# Reading an antibody interface against a helical bacterial target

The target is a lysozyme inhibitor LprI family protein from Verrucomicrobiaceae, possibly shown here as a single domain. The binder is an antibody Fv, with residues numbered sequentially along each chain.

Target sequence: MSIRPLFFSTLLLAGTIAPSSAQTQQEMNAEAVAAFTKADKELNEVYAKVLDVLDDEAKEKLKRSQRAWVLFRDSEADFRADAEARGGSMWPLVHEGIRASLTQERVKALKQYLIEDKEK

The site lies on helices. It mixes positive residues (Arg64, Arg67, Arg73, Arg99), negative ones (Asp40, Asp74, Glu96) and nonpolar or aromatic ones (Val33, Phe36, Val70, Leu71, Trp91). Structures and binding effects alike are computed here; nothing has been measured.

Starting heavy and light chains: VH: QVQLQESGPELVKPGASVKISCKASGYIITDFPMSWVKQSNGKSLEWIGIIWAELDFINYNQKFKGKATLTVDQASSTAYMQLNSLTSEDSAVYYCVRYEIIYRVFDYWGQGTTLTVSS VL: DIVLTQSPSSIYASLGERVTLTCKASQDVGIYINWFQQKPGKSPKTLIYRADELVDGVPSRFSGGGSGQDYSLTISSLEFEDIGIYYCLQAHILPFTFGGGTRLEIK

Structure prediction before any mutation:
Amino acid sequence: MSIRPLFFSTLLLAGTIAPSSAQTQQEMNAEAVAAFTKADKELNEVYAKVLDVLDDEAKEKLKRSQRAWVLFRDSEADFRADAEARGGSMWPLVHEGIRASLTQERVKALKQYLIEDKEK
Amino acid sequence: QVQLQESGPELVKPGASVKISCKASGYIITDFPMSWVKQSNGKSLEWIGIIWAELDFINYNQKFKGKATLTVDQASSTAYMQLNSLTSEDSAVYYCVRYEIIYRVFDYWGQGTTLTVSS
Amino acid sequence: DIVLTQSPSSIYASLGERVTLTCKASQDVGIYINWFQQKPGKSPKTLIYRADELVDGVPSRFSGGGSGQDYSLTISSLEFEDIGIYYCLQAHILPFTFGGGTRLEIK
Repeated sequence: MSIRPLFFSTLLLAGTIAPSSAQTQQEMNAEAVAAFTKADKELNEVYAKVLDVLDDEAKEKLKRSQRAWVLFRDSEADFRADAEARGGSMWPLVHEGIRASLTQERVKALKQYLIEDKEK
Repeated sequence: QVQLQESGPELVKPGASVKISCKASGYIITDFPMSWVKQSNGKSLEWIGIIWAELDFINYNQKFKGKATLTVDQASSTAYMQLNSLTSEDSAVYYCVRYEIIYRVFDYWGQGTTLTVSS
Repeated sequence: DIVLTQSPSSIYASLGERVTLTCKASQDVGIYINWFQQKPGKSPKTLIYRADELVDGVPSRFSGGGSGQDYSLTISSLEFEDIGIYYCLQAHILPFTFGGGTRLEIK
């Protein structure tokens, strides 16, 4: 009644290959660039919509404001990334994260001009 | 319509300096950064630097630091690039180009200034 | 500095042919690629920005594409006026850098 299987010791050597910190850092950097690029694309879409609802004078004011804001965003990210990680492998991650965050805030701010006429 | 009109061709001796102008029309010159580009041998392109004088922003390609100096005169609607200590390697065509920072595009180019440095 | 490698270096094509040029970046440039054309004896003219956006007034036979490190410019039906050198430019990270160009000729 007892089936005695032959002992097959298939020893799967599960390698303890941890991802290298360079690979992990590279993956995190790429995700941060993608997050910024996505936010920037949304910003450009919202910016175009806001321009479409503005008169000519307000359009020119927004265009000047947006150009100055883009310079501010990138300069602010440079400053904050240096303060946290100057010369380090984390600098690109911090830099792109700050750019993404500032861009998302700008999207929210500009979206207010698309809904304000509906709310008295 | 936007136009960038550069100064005419220059023939200069080694060791001299030259100042290339770029007159902007059809927009307010201080509303946009202005970039400068070197084209060598009718082919090879290098970015020299960018200036946005209203915001006191200037950035040079490290290769051109000390070689090029960028300025803008709002009253004449003219951007300038001075090149110093000229050698035969500075012989090239130089372009001014407007940079639209929102979309990151060089949207309008000058016609180019040919510089020849000859002994 | 980000290196842009354009290929092929030269294209010889017939009128009406579809032509594709490529631009490979040494790192991700986040779609911030310009394409510009330089006709013989003329200054550059920008055709494409943000990889696939056509500049106003550029003929619709021109299109761009790609993402990350790999970008392309396509002319759907080659015309005689399209002869010239085509360059890519990355406008994402300073210093801005250019590809070496692709020369387009009619055979």

Each step tests substitutions on the parent sequence, meaning the best design so far.

## 1. Heavy position 102 and light position 29

Problem: Valine takes the place of heavy Ile102, which sits against target Tyr47, Gln66 and Arg67. Tyrosine also takes the place of light Val29, which has no lasting contact with the target. What follows?

Solution: Predicted binding is essentially unchanged, and the parent sequence stands. Heavy Val102 keeps all three contacts, and light Tyr29 reaches target Pro92. Elsewhere, heavy Glu100 loses its salt bridge with Arg67 and heavy Tyr103 its contact with Asn44. Valine is probably tolerated because it is nonpolar like isoleucine.

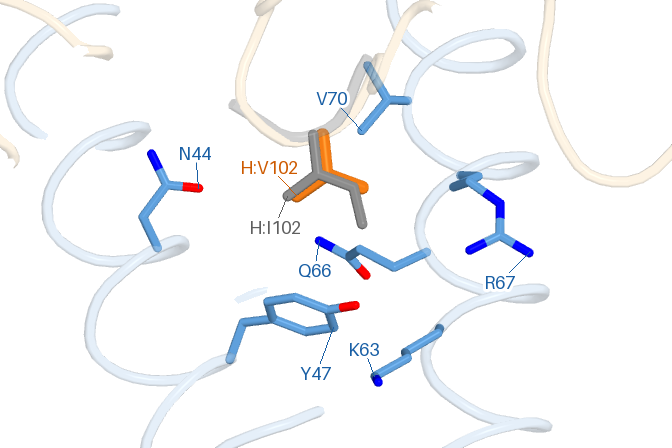
Heavy valine in place of Ile102, near target Tyr47, Gln66 and Arg67, with the old side chain gray, the new one orange and target residues blue. Dashes in these pictures mark polar contacts in a single prediction; the description keeps to bonds found in a majority of the models.

## 2. Heavy position 57 and light position 32

Problem: Consider isoleucine in place of heavy Phe57, which lies against target Leu71, together with histidine in place of light Tyr32, which hydrogen-bonds to target Asp40. How does the pair fare?

Solution: Predicted binding is much weaker, so the parent sequence is kept. The model does not place either new side chain reliably, so no replacement contacts can be read. The contacts cannot explain the loss, nor can it be divided between the two substitutions.

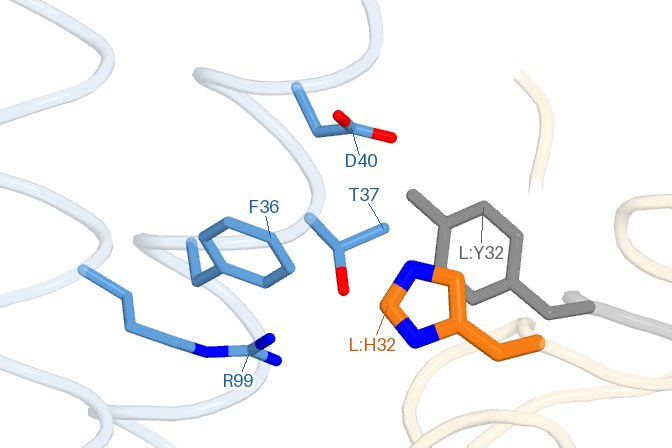
Light histidine in place of Tyr32, near target Asp40, Phe36, Thr37 and Arg99.

## 3. Heavy position 104

Problem: Heavy Arg104 sits near target Arg73 and Arg99, three positive charges in one neighborhood. What does tyrosine in place of Arg104 do?

Solution: Predicted binding is much stronger, and the substitution enters the parent sequence. Heavy Tyr104 hydrogen-bonds to target Arg73. The likely reason is charge: a neutral, polar side chain replaces one that repels its neighbors.

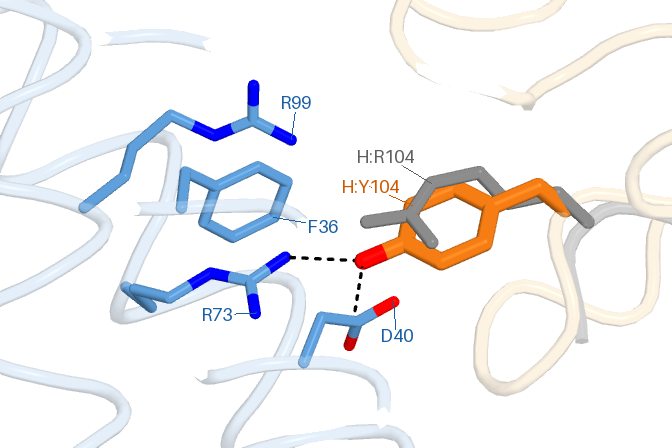
Heavy tyrosine in place of Arg104, near target Arg73, Arg99, Asp40 and Phe36.

## 4. Heavy position 103

Problem: Heavy Tyr103 rests against target Asn44. Does phenylalanine in place of Tyr103, which removes only the hydroxyl, matter?

Solution: There is no real change in predicted binding, and the parent sequence keeps its tyrosine. Heavy Phe103 still touches Asn44 and also meets Tyr47. The aromatic ring is probably enough here, with the hydroxyl adding little.

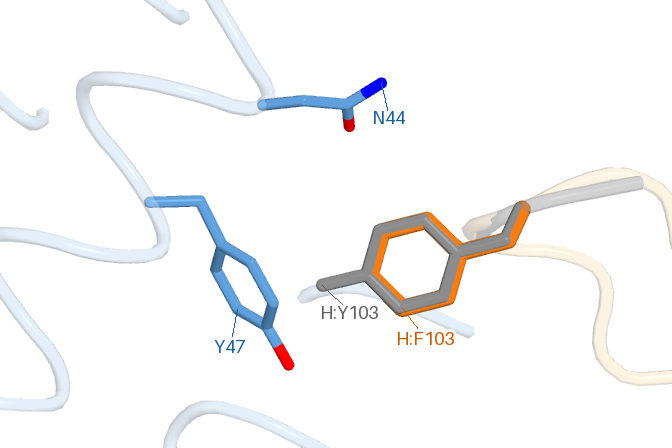
Heavy phenylalanine in place of Tyr103, near target Asn44 and Tyr47.

## 5. Heavy position 32 and light position 96

Problem: Heavy Phe32 lies against target Arg67, while light Phe96 makes no lasting contact with the target. Tyrosine goes in place of Phe32 and leucine in place of Phe96. What is the effect?

Solution: Predicted binding is stronger, and both substitutions are carried forward. Heavy Tyr32 keeps its place against Arg67 and adds a hydrogen bond to it; light Leu96 still has no lasting target contact. The added polar group may help, but the step does not separate the two substitutions.

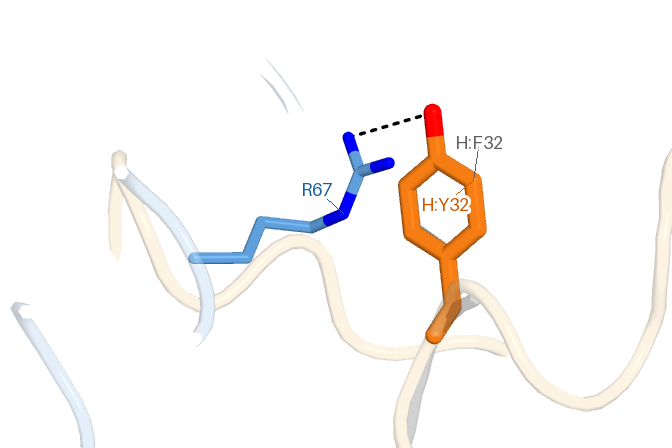
Heavy tyrosine in place of Phe32, near target Arg67.

## 6. Heavy position 102 again

Problem: Heavy Ile102 still contacts target Tyr47, Gln66 and Arg67. What happens with a larger, polar aromatic here, tyrosine in place of Ile102?

Solution: Predicted binding is weaker, and the parent sequence stands. Yet heavy Tyr102 hydrogen-bonds to Asn44 and touches Asn44, Tyr47, Gln66 and Val70, while light Arg50 and His92 gain polar contacts with Asp40 and Glu96. Against this, heavy Tyr103 loses Asn44, and heavy Tyr104 loses hydrogen bonds to Asp74 and Arg99. Perhaps the bulkier residue disturbs its neighbors; the contact list alone does not settle it.

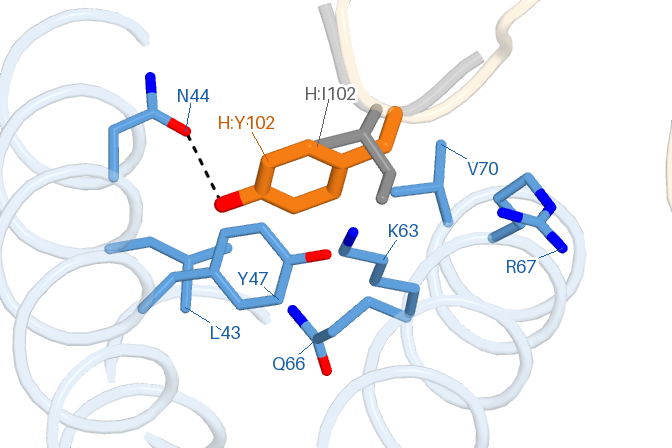
Heavy tyrosine in place of Ile102, near target Asn44, Tyr47, Gln66 and Val70.

## 7. Heavy position 55 and light position 29

Problem: Glutamate is placed in place of heavy Leu55, which covers target Ala68 and Leu71. Tyrosine is placed in place of light Val29, which only grazes target Val33. Is this an even trade?

Solution: Predicted binding is weaker, and neither substitution is kept. Heavy Glu55 retains Leu71 but loses Ala68, and light Tyr29 merely brushes Val33, Trp91 and Pro92. Heavy Trp52 also loses Ala68, heavy Glu100 its salt bridge with Arg67, and light Asp28 its contact with Val33. A charged side chain probably suits nonpolar Ala68 and Leu71 poorly, though the pair is untested separately.

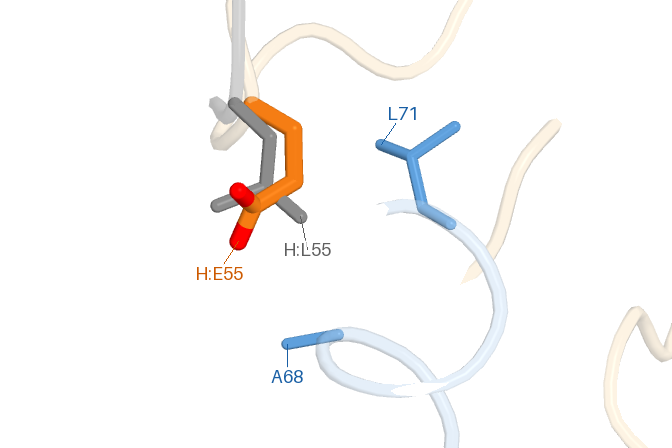
Heavy glutamate in place of Leu55, near target Ala68 and Leu71.

## 8. Heavy positions 32 and 104

Problem: Heavy Tyr32 touches and hydrogen-bonds to target Arg67. Heavy Tyr104 lies against Val70 and hydrogen-bonds to Arg73, Asp74 and Arg99. What do phenylalanine in place of Tyr32 and arginine in place of Tyr104 do together?

Solution: Predicted binding is much weaker, and the parent sequence is unchanged. Heavy Phe32 still rests against Arg67, but heavy Arg104 is again crowded by Arg73 and Arg99. Heavy Asp31 and light Ile31 also lose contacts, with Arg64 and Lys41. Charge repulsion at position 104 is the likelier cause, since step 3 tests that exchange alone, in reverse.

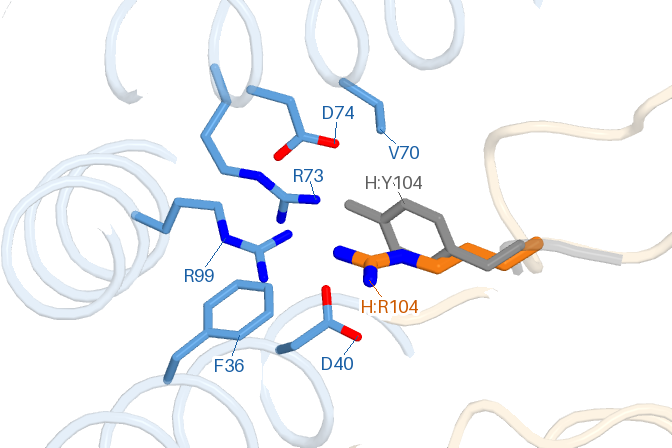
Heavy arginine in place of Tyr104, near target Arg73, Asp74, Arg99 and Val70.

## 9. Heavy positions 31 and 52

Problem: Heavy Asp31 contacts target Arg64, forms a salt bridge with it, and hydrogen-bonds to Arg67 through its own backbone. Heavy Trp52 covers Arg67, Ala68 and Leu71. What do glutamate in place of Asp31 and tyrosine in place of Trp52 bring?

Solution: Predicted binding is stronger, and both join the parent sequence. Heavy Glu31 keeps its earlier contacts and adds a salt bridge with Arg67, while heavy Glu100 loses its own. Heavy Tyr52 keeps all three neighbors, and its side chain hydrogen-bonds to the backbone of Ala68. These added polar contacts plausibly help, but the credit cannot be divided.

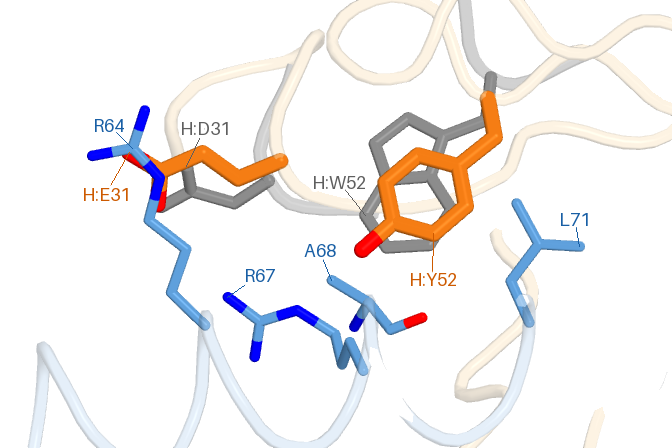
Heavy glutamate in place of Asp31 and tyrosine in place of Trp52, near target Arg64, Arg67, Ala68 and Leu71.

## 10. Heavy position 32 once more

Problem: Heavy Tyr32 touches and hydrogen-bonds to target Arg67. Is either the ring or the hydroxyl needed, if leucine stands in place of Tyr32?

Solution: Predicted binding stays about level, so the parent sequence keeps tyrosine. Heavy Leu32 still rests against Arg67 without the hydrogen bond. Heavy Glu31 loses its salt bridge and backbone hydrogen bond to Arg67, while heavy Glu100 regains a salt bridge there. That exchange may balance the books.

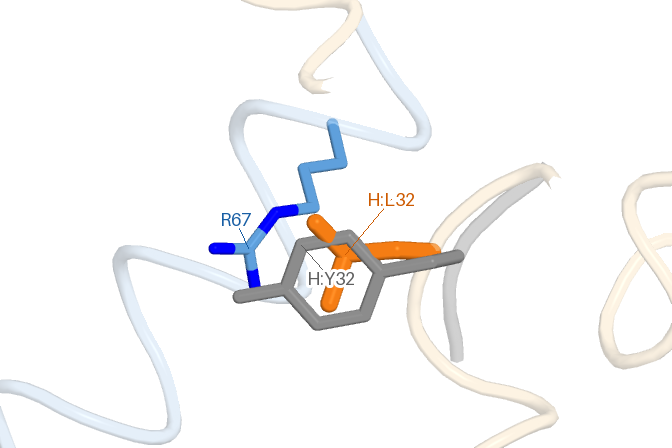
Heavy leucine in place of Tyr32, near target Arg67.

## 11. Heavy position 104 and light position 92

Problem: Heavy Tyr104 contacts target Val70 and hydrogen-bonds to Arg73, Asp74 and Arg99. Light His92 touches Val33 and Glu96 and hydrogen-bonds to Glu96 and Arg99. How do lysine in place of Tyr104 and glycine in place of His92 perform?

Solution: Predicted binding is weaker, and the parent sequence remains. Heavy Lys104 gains a salt bridge with Asp74 but faces the positive Arg73 and Arg99. Light Gly92 only skims Arg99, and light Asp28 loses Ala30. Repulsion and the lost histidine side chain may both contribute.

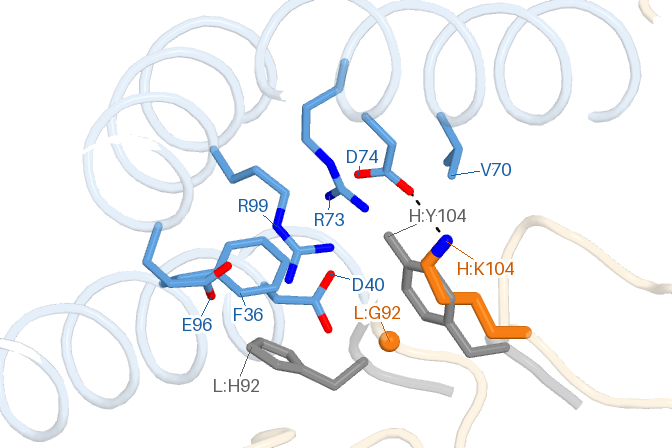
Heavy lysine in place of Tyr104 and light glycine in place of His92, near target Arg73, Asp74, Glu96 and Arg99.

## 12. Heavy position 52

Problem: Heavy Tyr52 covers target Arg67, Ala68 and Leu71 and hydrogen-bonds to the backbone of Ala68. What does arginine in place of Tyr52 change?

Solution: Predicted binding is much weaker, and the substitution is dropped. Heavy Arg52 keeps only Leu71. Heavy Glu54 loses its salt bridge with Arg64, heavy Leu55 its contact with Ala68, and light Asp28 its contact with Ala30. A positive side chain is probably unwelcome beside Arg64 and Arg67.

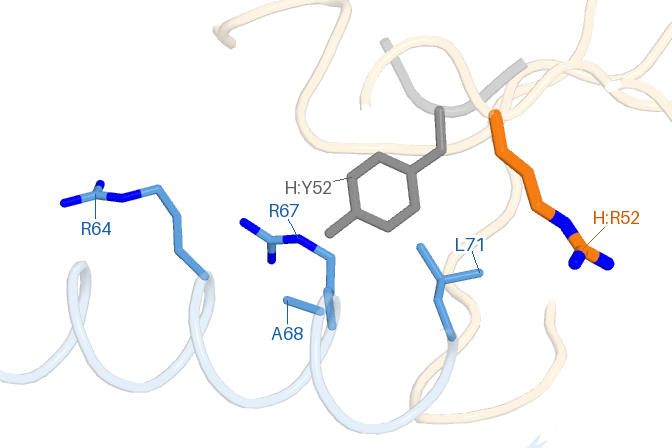
Heavy arginine in place of Tyr52, near target Arg64, Arg67, Ala68 and Leu71.

## 13. Heavy position 57 and light position 31

Problem: Heavy Phe57 lies against target Leu71; light Ile31 touches Thr37 and Lys41. What results from lysine in place of Phe57 and leucine in place of Ile31?

Solution: Predicted binding is much weaker, and the parent sequence stands. Heavy Lys57 only grazes Asp78, and light Leu31 keeps Thr37 but not Lys41. Light Tyr32 and His92 gain contacts with Asp40 and Phe36, but heavy Tyr52 loses Arg67 and its hydrogen bond to Ala68, and heavy Glu54 its salt bridge with Arg64. Charged lysine is likely a poor partner for nonpolar Leu71, though the pair is not separated.

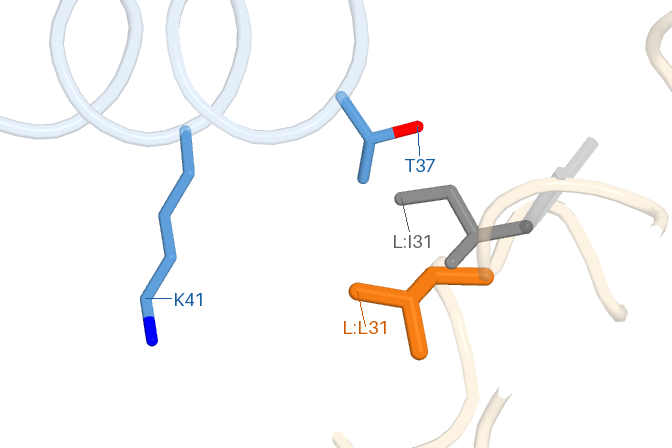
Light leucine in place of Ile31, near target Thr37 and Lys41.

## 14. Heavy positions 55 and 104

Problem: Heavy Leu55 covers target Ala68 and Leu71, and heavy Tyr104 contacts Val70, Arg73, Asp74 and Arg99. Can valine serve in place of both Leu55 and Tyr104?

Solution: Predicted binding is weaker, and neither valine is retained. Heavy Val55 keeps Leu71 but not Ala68; heavy Val104 has no lasting target contact, though heavy Tyr103 gains Tyr47. Valine is smaller than leucine and lacks tyrosine's polar group, so either change could contribute.

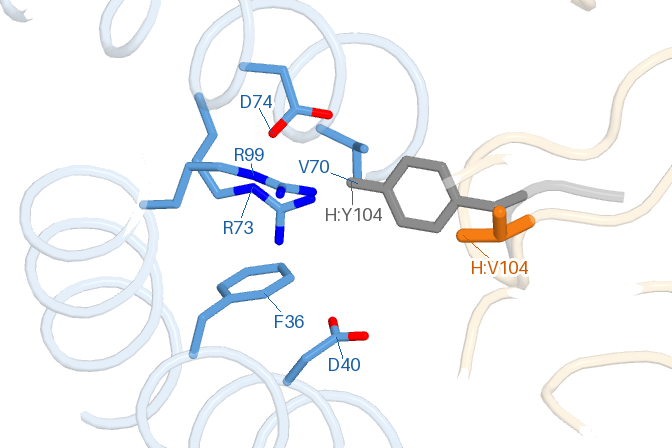
Heavy valine in place of Tyr104, near target Val70, Arg73, Asp74 and Arg99.

## 15. Heavy position 55 and light position 92

Problem: Heavy Leu55 covers target Ala68 and Leu71, while light His92 contacts Val33, Glu96 and Arg99. What do glutamate in place of Leu55 and glycine in place of His92 do?

Solution: Predicted binding is weaker, and the parent sequence is unchanged. Heavy Glu55 keeps only Leu71, and light Gly92 has no lasting target contact. Heavy Tyr52 loses Arg67 and its hydrogen bond to Ala68, and light Asp28 loses Ala30. Charge against a nonpolar patch and a missing side chain are both plausible causes.

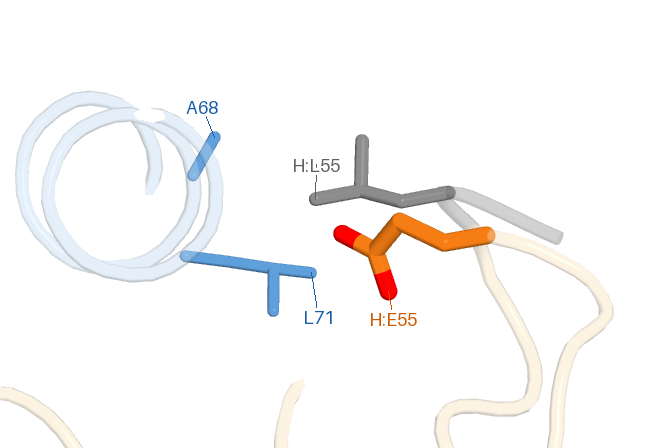
Heavy glutamate in place of Leu55, near target Ala68 and Leu71.

## The final design

The best design is the parent sequence from step 9. It carries heavy Glu31, Tyr32, Tyr52 and Tyr104 and light Leu96, and its predicted binding is much stronger than the start's.

Final heavy and light chains: VH: QVQLQESGPELVKPGASVKISCKASGYIITEYPMSWVKQSNGKSLEWIGIIYAELDFINYNQKFKGKATLTVDQASSTAYMQLNSLTSEDSAVYYCVRYEIIYYVFDYWGQGTTLTVSS VL: DIVLTQSPSSIYASLGERVTLTCKASQDVGIYINWFQQKPGKSPKTLIYRADELVDGVPSRFSGGGSGQDYSLTISSLEFEDIGIYYCLQAHILPLTFGGGTRLEIK

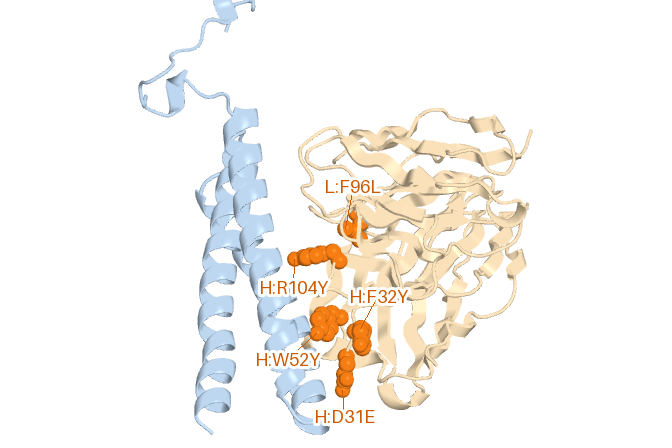
The whole final complex, target pale blue and binder pale orange, with side chains that differ from the start as orange spheres.

## What this target wants from a binder

The predictions favor a neutral, polar aromatic at heavy 104, where tyrosine meets target Arg73, Asp74 and Arg99. Arginine is clearly worse there; lysine and valine also fall short, though only in paired steps. At heavy 52, tyrosine suits Arg67, Ala68 and Leu71, and arginine is best avoided.

Acidic residues at heavy 31 and 54 match Arg64, with Glu31 also reaching Arg67; position 54 is never varied. Heavy 32 is forgiving, since leucine does about as well as tyrosine.

Over Ala68 and Leu71, the predictions favor leucine at heavy 55 and phenylalanine at heavy 57, though every test of these is paired. Heavy 102 favors a modest nonpolar side chain over tyrosine, and heavy 103 accepts tyrosine or phenylalanine.

On the light chain, Tyr32 near Asp40 and His92 near Glu96 and Arg99 look worth keeping, again on paired evidence. Above all, avoid adding positive charge beside the target's arginines, and be wary of placing charge against its nonpolar patch.